# Substitutions in a minibinder against ribosome-binding factor A

The target is bacterial ribosome-binding factor A.

Target sequence: MNNNKPYSRLERINNQILSIIGDAFIERMPSSEFGLLTISRVKVSSDLRNADIFYTVFNPQKTKKELNIAINKKRKFFRKILSIKMQTKNIPDLSFYYDDTFEYQNHLNELFKKINIK

Starting minibinder sequence: MEELMRILDELRKALEEIKRNVGLIKEVFDRLVADLLQRINDTVGIVGEKMKDLEPGSPEFRAYLGVLKSLNDIAQALFPTIGVERAIEAQ

Predicted starting complex, target first:
Amino acid sequence: MNNNKPYSRLERINNQILSIIGDAFIERMPSSEFGLLTISRVKVSSDLRNADIFYTVFNPQKTKKELNIAINKKRKFFRKILSIKMQTKNIPDLSFYYDDTFEYQNHLNELFKKINIK
Amino acid sequence: MEELMRILDELRKALEEIKRNVGLIKEVFDRLVADLLQRINDTVGIVGEKMKDLEPGSPEFRAYLGVLKSLNDIAQALFPTIGVERAIEAQ
Repeated sequence: MNNNKPYSRLERINNQILSIIGDAFIERMPSSEFGLLTISRVKVSSDLRNADIFYTVFNPQKTKKELNIAINKKRKFFRKILSIKMQTKNIPDLSFYYDDTFEYQNHLNELFKKINIK
Repeated sequence: MEELMRILDELRKALEEIKRNVGLIKEVFDRLVADLLQRINDTVGIVGEKMKDLEPGSPEFRAYLGVLKSLNDIAQALFPTIGVERAIEAQ
């Protein structure tokens, strides 16, 4: 497969955003105050104007609603970090969404573990 | 014909064994995932407590930030593995 395909470029941009914003979460949103904010996936639009960032949290110190409010208050800050580190002219607008997937799986496994101990 | 019917029965039995083993593998996988996620969760709590009283930018603070980045890396490596399990379930 040729690396010049459009979706291959989108994957690279997704990975850059995941890395840059992931580090920014850890460095700028202290885990003692929020928990460890972790990006589960990034979805960048094909025109590169928008990026949906899905996140979860380990050892949460705030409710889902409080976390989402706090993160979205810093949306312009995170976008500025991207503009500095990506060194591109086309920096997408960011939207942050809590990702339930790992919470649901973790909940089921905790319940199963308590019942069976196996 | 009779031999073919016996072969079909053996194939059906093999299919049932495969289905049974897939179920057992899924149970083990779910337990390993839950255990890892819980250990990450607990370790984040420990690190957070250690960092509360540290000056930002100090060598010890930076070391704990490194631990948090490693925990994040472990979690992110796990996420696609969960996606593989879901693809298997969809089959």

Every structure described here, and every gain, loss or lack of change, is computed rather than measured.

## Variant 1: R31I

Binder Arg31, on helix 2, only grazes target Phe112 and Asn116. With isoleucine there, the variant scores level with the starting design and is not kept. Ile31 rests against target Leu111 and the binder shifts, gaining contacts with target Tyr104 and Leu108 while giving up others with Asn109 and Ser32. These changes may cancel out.

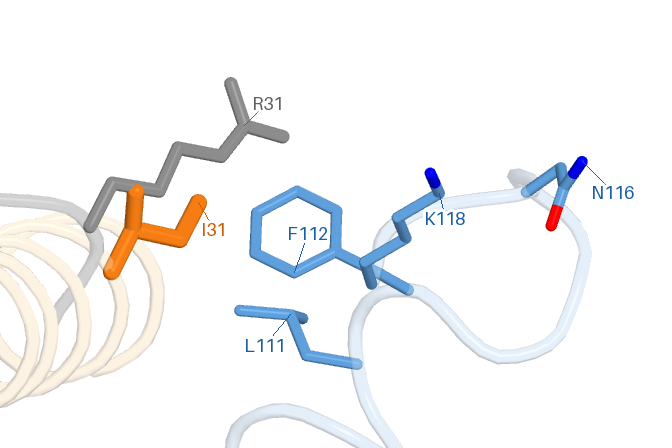
R31I near target Leu111, Phe112 and Asn116, with the old side chain gray, the new one orange and target residues blue. Throughout, dashed lines are the polar contacts of just the one model drawn; a bond that most other predictions lack is treated as absent in the text.

## Variant 2: I40E

Ile40, on binder helix 2, lies against target Phe58. Glutamate makes no real difference to predicted stability, so isoleucine stays. Glu40 still meets the ring, probably through the nonpolar stem of its side chain.

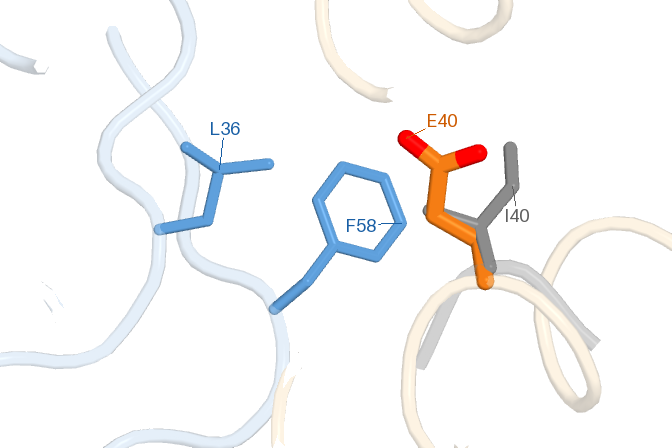
I40E beside target Leu36 and Phe58.

## Variant 3: Q76G

Gln76, on binder helix 3, hydrogen-bonds to the backbone of target Ile39. Glycine is predicted to destabilize the complex strongly and is dropped. Gly76 makes no lasting contact, and binder Leu68 and Lys69 lose their packing against target Ser31 and Glu27, respectively. Both the missing hydrogen bond and glycine's tendency to loosen helices could contribute.

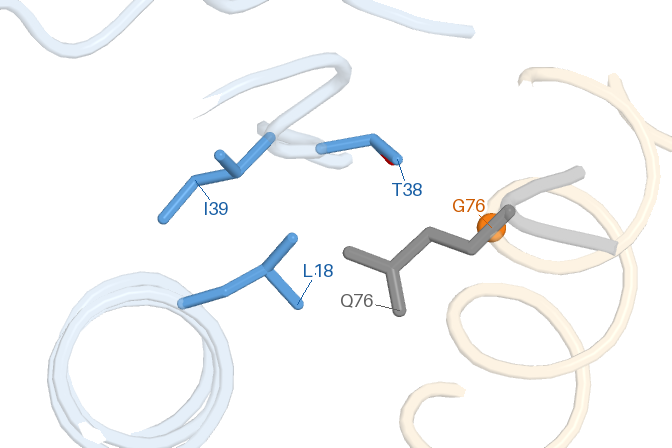
Q76G with target Leu18, Thr38 and Ile39.

## Variant 4: V44M

Binder Val44, on helix 2, nestles among target Leu36, Phe58 and Asn59. The methionine variant scores far below the starting design and is discarded. It has no reliable placement on the target, so its contacts cannot be read. The longer side chain may not fit the space valine fills.

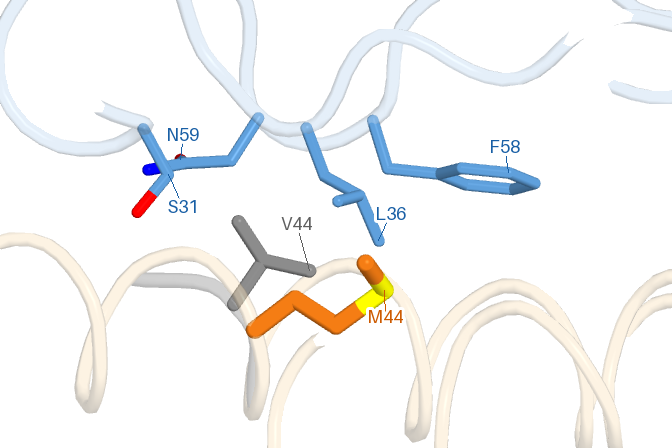
V44M laid onto the earlier design's pose, with target Leu36, Phe58 and Asn59.

## Variant 5: V44W

The same valine, in contact with target Leu36, Phe58 and Asn59, now becomes tryptophan. A large destabilization is predicted, and Val44 stays. The bound arrangement is again uncertain. Two larger hydrophobic residues faring so poorly suggests a size limit at this position.

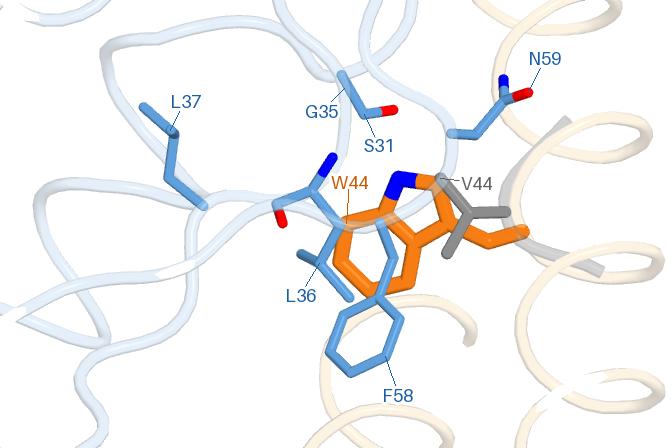
V44W laid onto the earlier design's pose, among target Ser31, Leu36, Phe58 and Asn59.

## Variant 6: R31W

Tryptophan replaces binder Arg31, which brushes target Phe112 and Asn116. The variant scores about the same as the starting design and is set aside. Trp31 does lean on target Phe112, but as with isoleucine, nonpolar contact from this position seems to offer little net benefit.

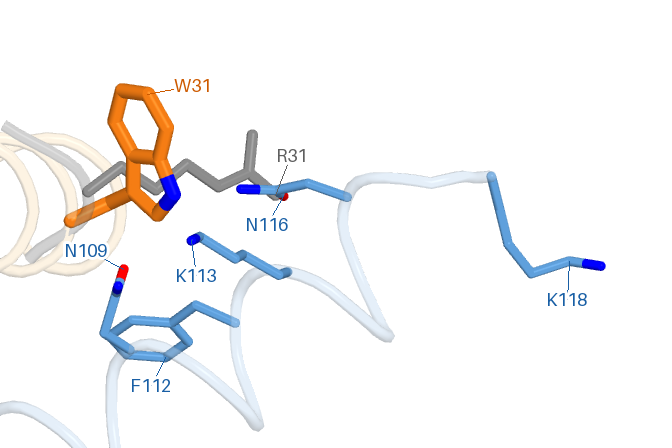
R31W near target Asn109, Phe112 and Asn116.

## Variant 7: R86L

Arg86, late in binder helix 3, touches target Thr101. Predicted stability is essentially unchanged with leucine, which is not adopted. Leu86 contacts target Tyr104 instead, perhaps trading one modest contact for another.

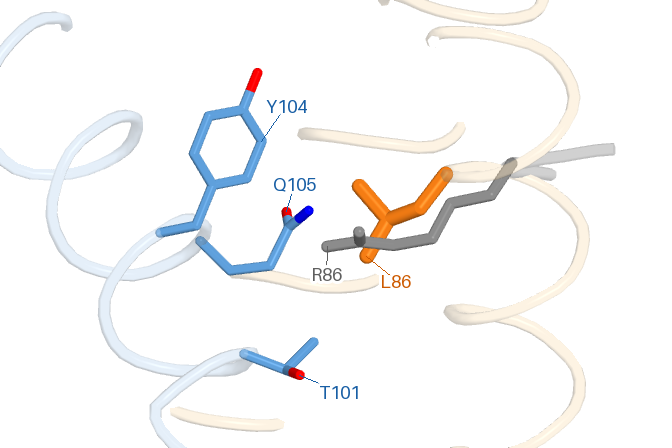
R86L with target Thr101, Tyr104 and Gln105.

## Variant 8: N72L

Binder Asn72, on helix 3, sits against target Ile26 and hydrogen-bonds to target Thr38. Leucine puts the variant far below the starting design, so asparagine remains. No dependable bound structure emerges. Leucine is similar in size, but its side chain cannot hydrogen-bond and might leave the threonine hydroxyl covered without a partner.

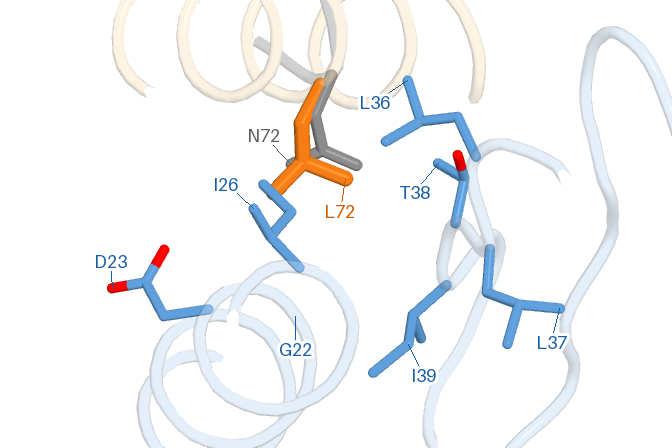
N72L amid target Ile26, Leu36, Thr38 and Ile39.

## Variant 9: D35E

Asp35, on binder helix 2, has no persistent contact with the target. Lengthening it to glutamate is predicted to be neutral, and the change is not carried forward. Glu35 keeps the charge and likewise finds no partner, which probably explains the result.

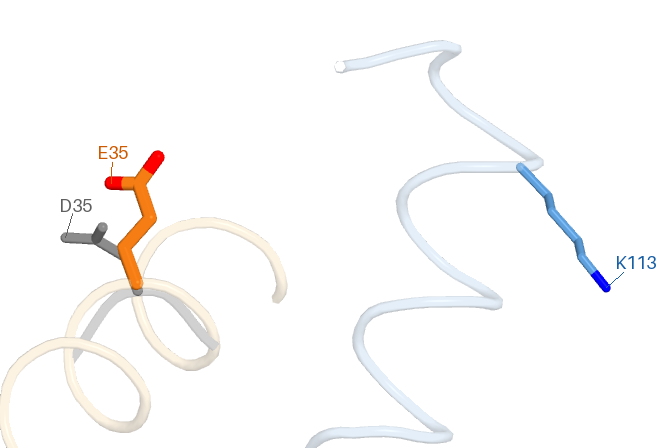
D35E with target Lys113.

## Variant 10: L37V

Binder Leu37, on helix 2, presses against target Phe58. The valine variant scores above the starting design and becomes the best design so far.

Val37 keeps target Phe58 and also meets Phe102 and Gln105. Binder Ala34 switches its packing from target Asn109 to Gln105, while binder Gln76 gains contact with target Thr38 and binder Leu78 with target Phe102. The shorter side chain may let both helices settle closer, so that a smaller residue yields broader contact.

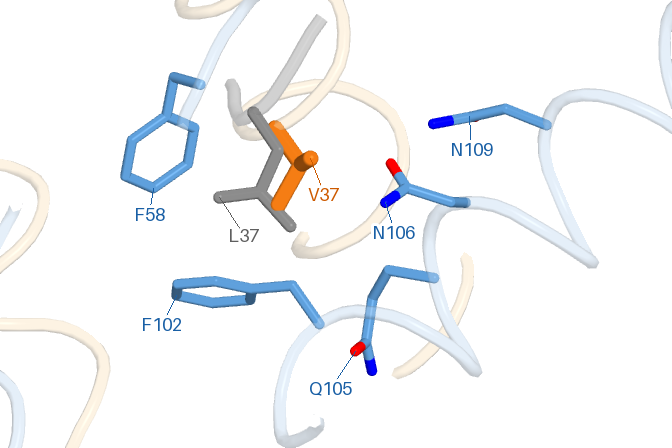
L37V among target Phe58, Phe102 and Gln105.

## Variant 11: G45T

In the design carrying L37V, Gly45 on helix 2 lies just within reach of target Asn59. Threonine is predicted to destabilize the complex greatly and is rejected. Thr45 hydrogen-bonds to that asparagine, but binder Val44 loses target Phe58 and binder Phe79 loses target Thr38. The added bulk may wedge the surfaces apart, costing more than the new bond returns.

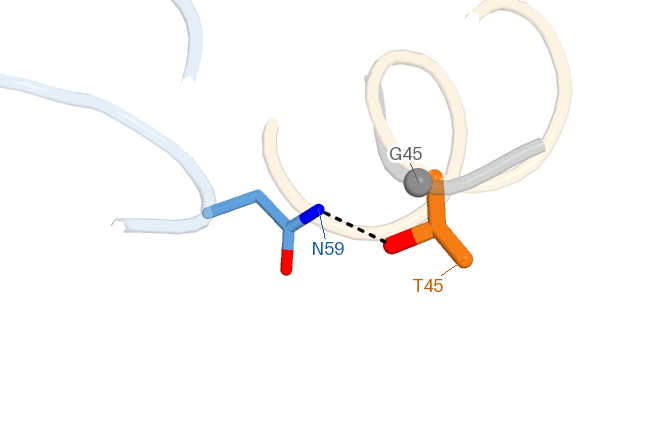
G45T beside target Asn59.

## Variant 12: E27S

The binder's Glu27, on helix 2, makes no steady contact with the target. With serine, the variant scores on a par with the best design so far and is not retained. Ser27 is equally unengaged, so the interface probably has little use for this charge.

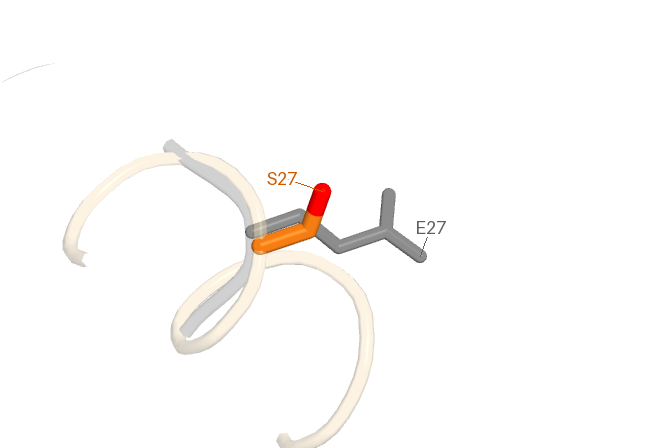
E27S, with no target residue close enough to be drawn.

## Variant 13: F79Y

Binder Phe79, on helix 3, lies among target Thr38, Ser40, Thr56, Thr101 and Phe102. Tyrosine leaves predicted stability about where it is, and phenylalanine stays. Tyr79 preserves most of the packing, touches target Ile39 and hydrogen-bonds to target Thr38 and Thr56. Binder Leu71 also gains target Leu36. However, target Thr38 loses its hydrogen bond with binder Asn72 and its packing with binder Gln76, so the new interactions may merely replace old ones.

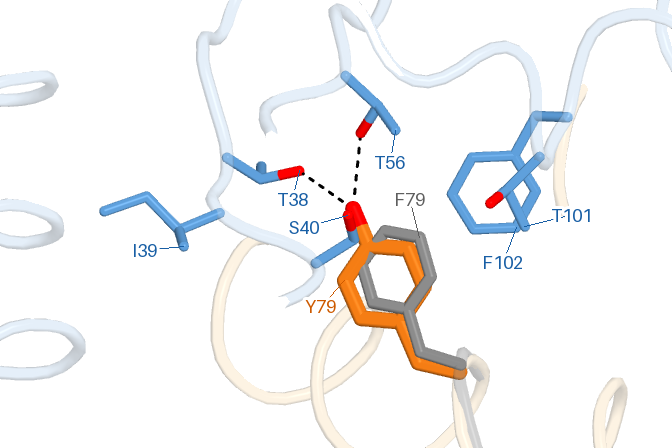
F79Y surrounded by target Thr38, Ser40, Thr56 and Phe102.

## Variant 14: N41D

Asn41, on binder helix 2, contacts target Phe58 and hydrogen-bonds to the backbone of target Asn59. The aspartate variant scores alongside the best design so far without replacing it. Asp41 keeps both interactions and also packs against Asn59, suggesting that shape and an accepting oxygen matter more here than charge.

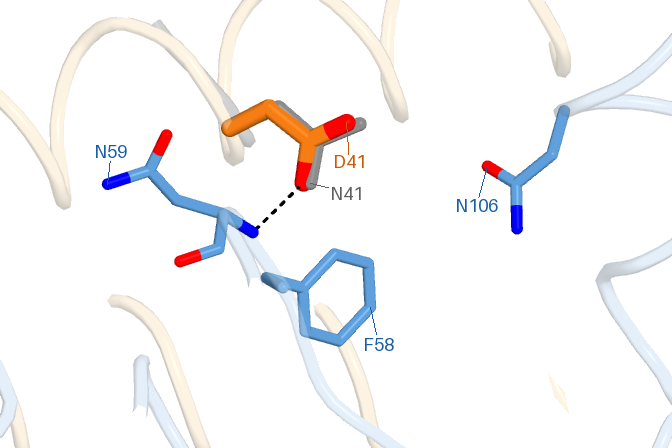
N41D with target Phe58, Asn59 and Asn106.

## Variant 15: I25P

Binder Ile25 lies in the loop before helix 2 and has no regular partner on the target. Proline is predicted to stabilize the complex substantially, and it joins L37V in the best design so far.

Pro25 makes no steady target contact either, and binder Phe79 stops touching target Thr38, so the contacts do not explain the gain. Proline restricts the backbone and might hold the loop in a shape that positions the helices well, but this is conjecture.

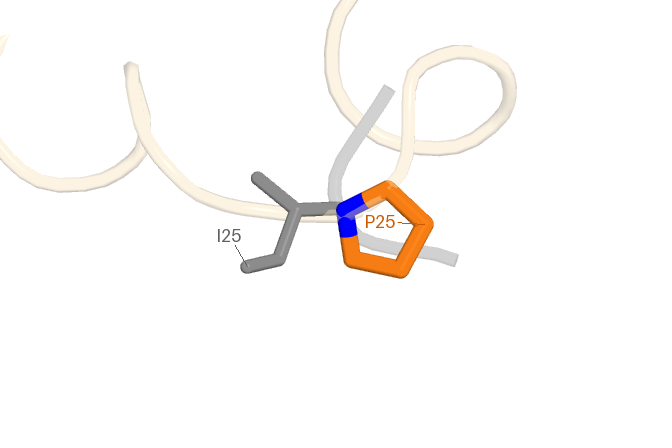
I25P, with no target residue near enough to be shown.

## Variant 16: K69L

On helix 3 of the doubly substituted binder, Lys69 lies along target Ile26 and Glu27 and forms a salt bridge with that glutamate. The leucine variant scores far below the best design so far and is dropped. Its position on the target cannot be assigned with confidence. Leucine can mimic lysine's nonpolar stem but not its charged tip, making the lost salt bridge a likely cause.

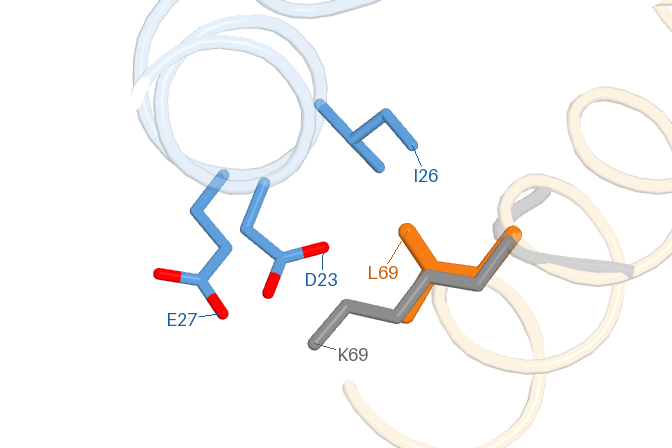
K69L laid onto the earlier design's pose, with target Asp23, Ile26 and Glu27.

## Variant 17: D30E

Binder Asp30, on helix 2, rests on target Tyr104. Glutamate is predicted neither to stabilize nor to destabilize the complex appreciably, so aspartate remains. Glu30 keeps the contact and adds a hydrogen bond to target Gln105. Competition from water may leave that bond with little net value.

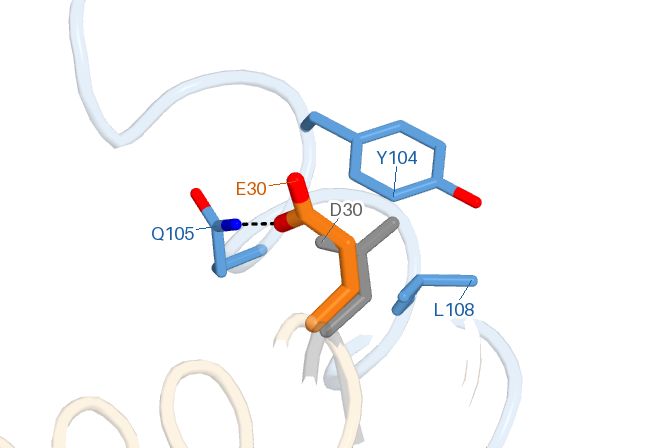
D30E near target Tyr104, Gln105 and Leu108.

## Variant 18: N41D

This substitution recurs with Pro25 now in the binder, where Asn41 touches target Phe58 and Asn59 and hydrogen-bonds to the latter's backbone. The variant scores even with the best design so far and is not kept. Asp41 reproduces all these contacts, again suggesting that the two residues are interchangeable here.

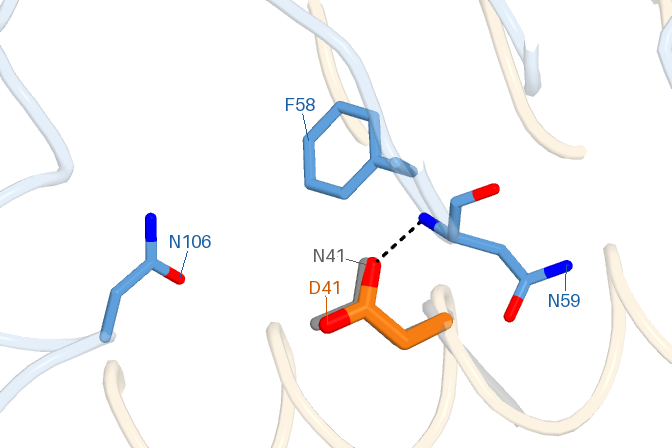
N41D beside target Phe58, Asn59 and Asn106.

## Variant 19: F79K

Lysine replaces binder Phe79, whose ring now contacts target Ser40, Thr56, Thr101 and Phe102. The predicted destabilization is large, and the substitution is discarded. Lys79 only skims target Thr101. The binder shifts, and its Asp30, Arg31 and Ala34 lose target Tyr104, Phe112 and Gln105, respectively. Since tyrosine is tolerated, this site probably suits a broad aromatic ring better than a slender, charged chain.

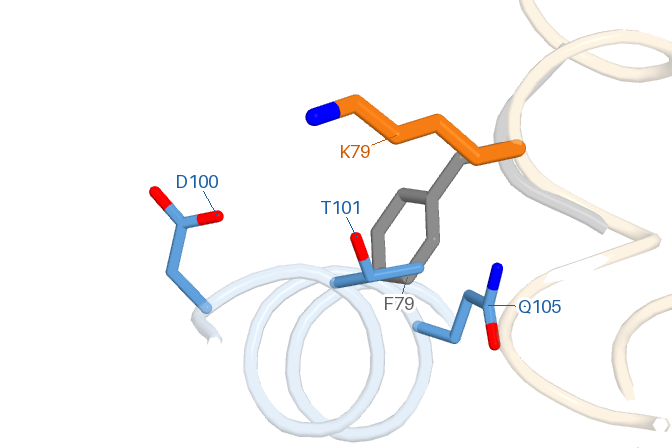
F79K with the old binder laid onto the new pose, near target Asp100, Thr101 and Gln105.

## Final design: I25P and L37V

The best design overall carries I25P and L37V. It scores far above the starting design, and its interface is predicted with confidence.

Final sequence: MEELMRILDELRKALEEIKRNVGLPKEVFDRLVADLVQRINDTVGIVGEKMKDLEPGSPEFRAYLGVLKSLNDIAQALFPTIGVERAIEAQ

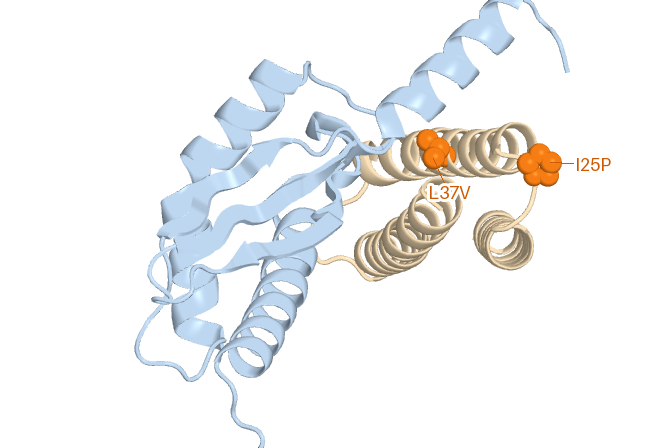
The final complex, with the target pale blue, the binder pale orange and the I25P and L37V side chains as orange spheres.

## What the predictions favor against this target

On binder helix 2, the predictions favor compact side chains around target Phe58. Valine at 37 reaches both that ring and target Phe102, valine at 44 is much preferred to methionine or tryptophan, and glycine at 45 is much preferred to threonine. Either asparagine or aspartate at 41 can bond to the backbone of target Asn59.

On binder helix 3, they favor matched polar partners and an aromatic ring: Lys69 for target Glu27, Asn72 for target Thr38, Gln76 for the backbone of target Ile39, and phenylalanine or tyrosine at 79 for the patch around target Thr56 and Phe102. Away from the interface, proline is favored at loop position 25, for uncertain reasons.

Binder positions 27, 30, 31, 35, 40 and 86 tolerate the substitutions tried, without benefit. The predictions argue against adding bulk at 44 or 45, removing the polar groups at 69, 72 or 76, and replacing the ring at 79 with lysine. They also give no reason to trade existing packing for an extra hydrogen bond.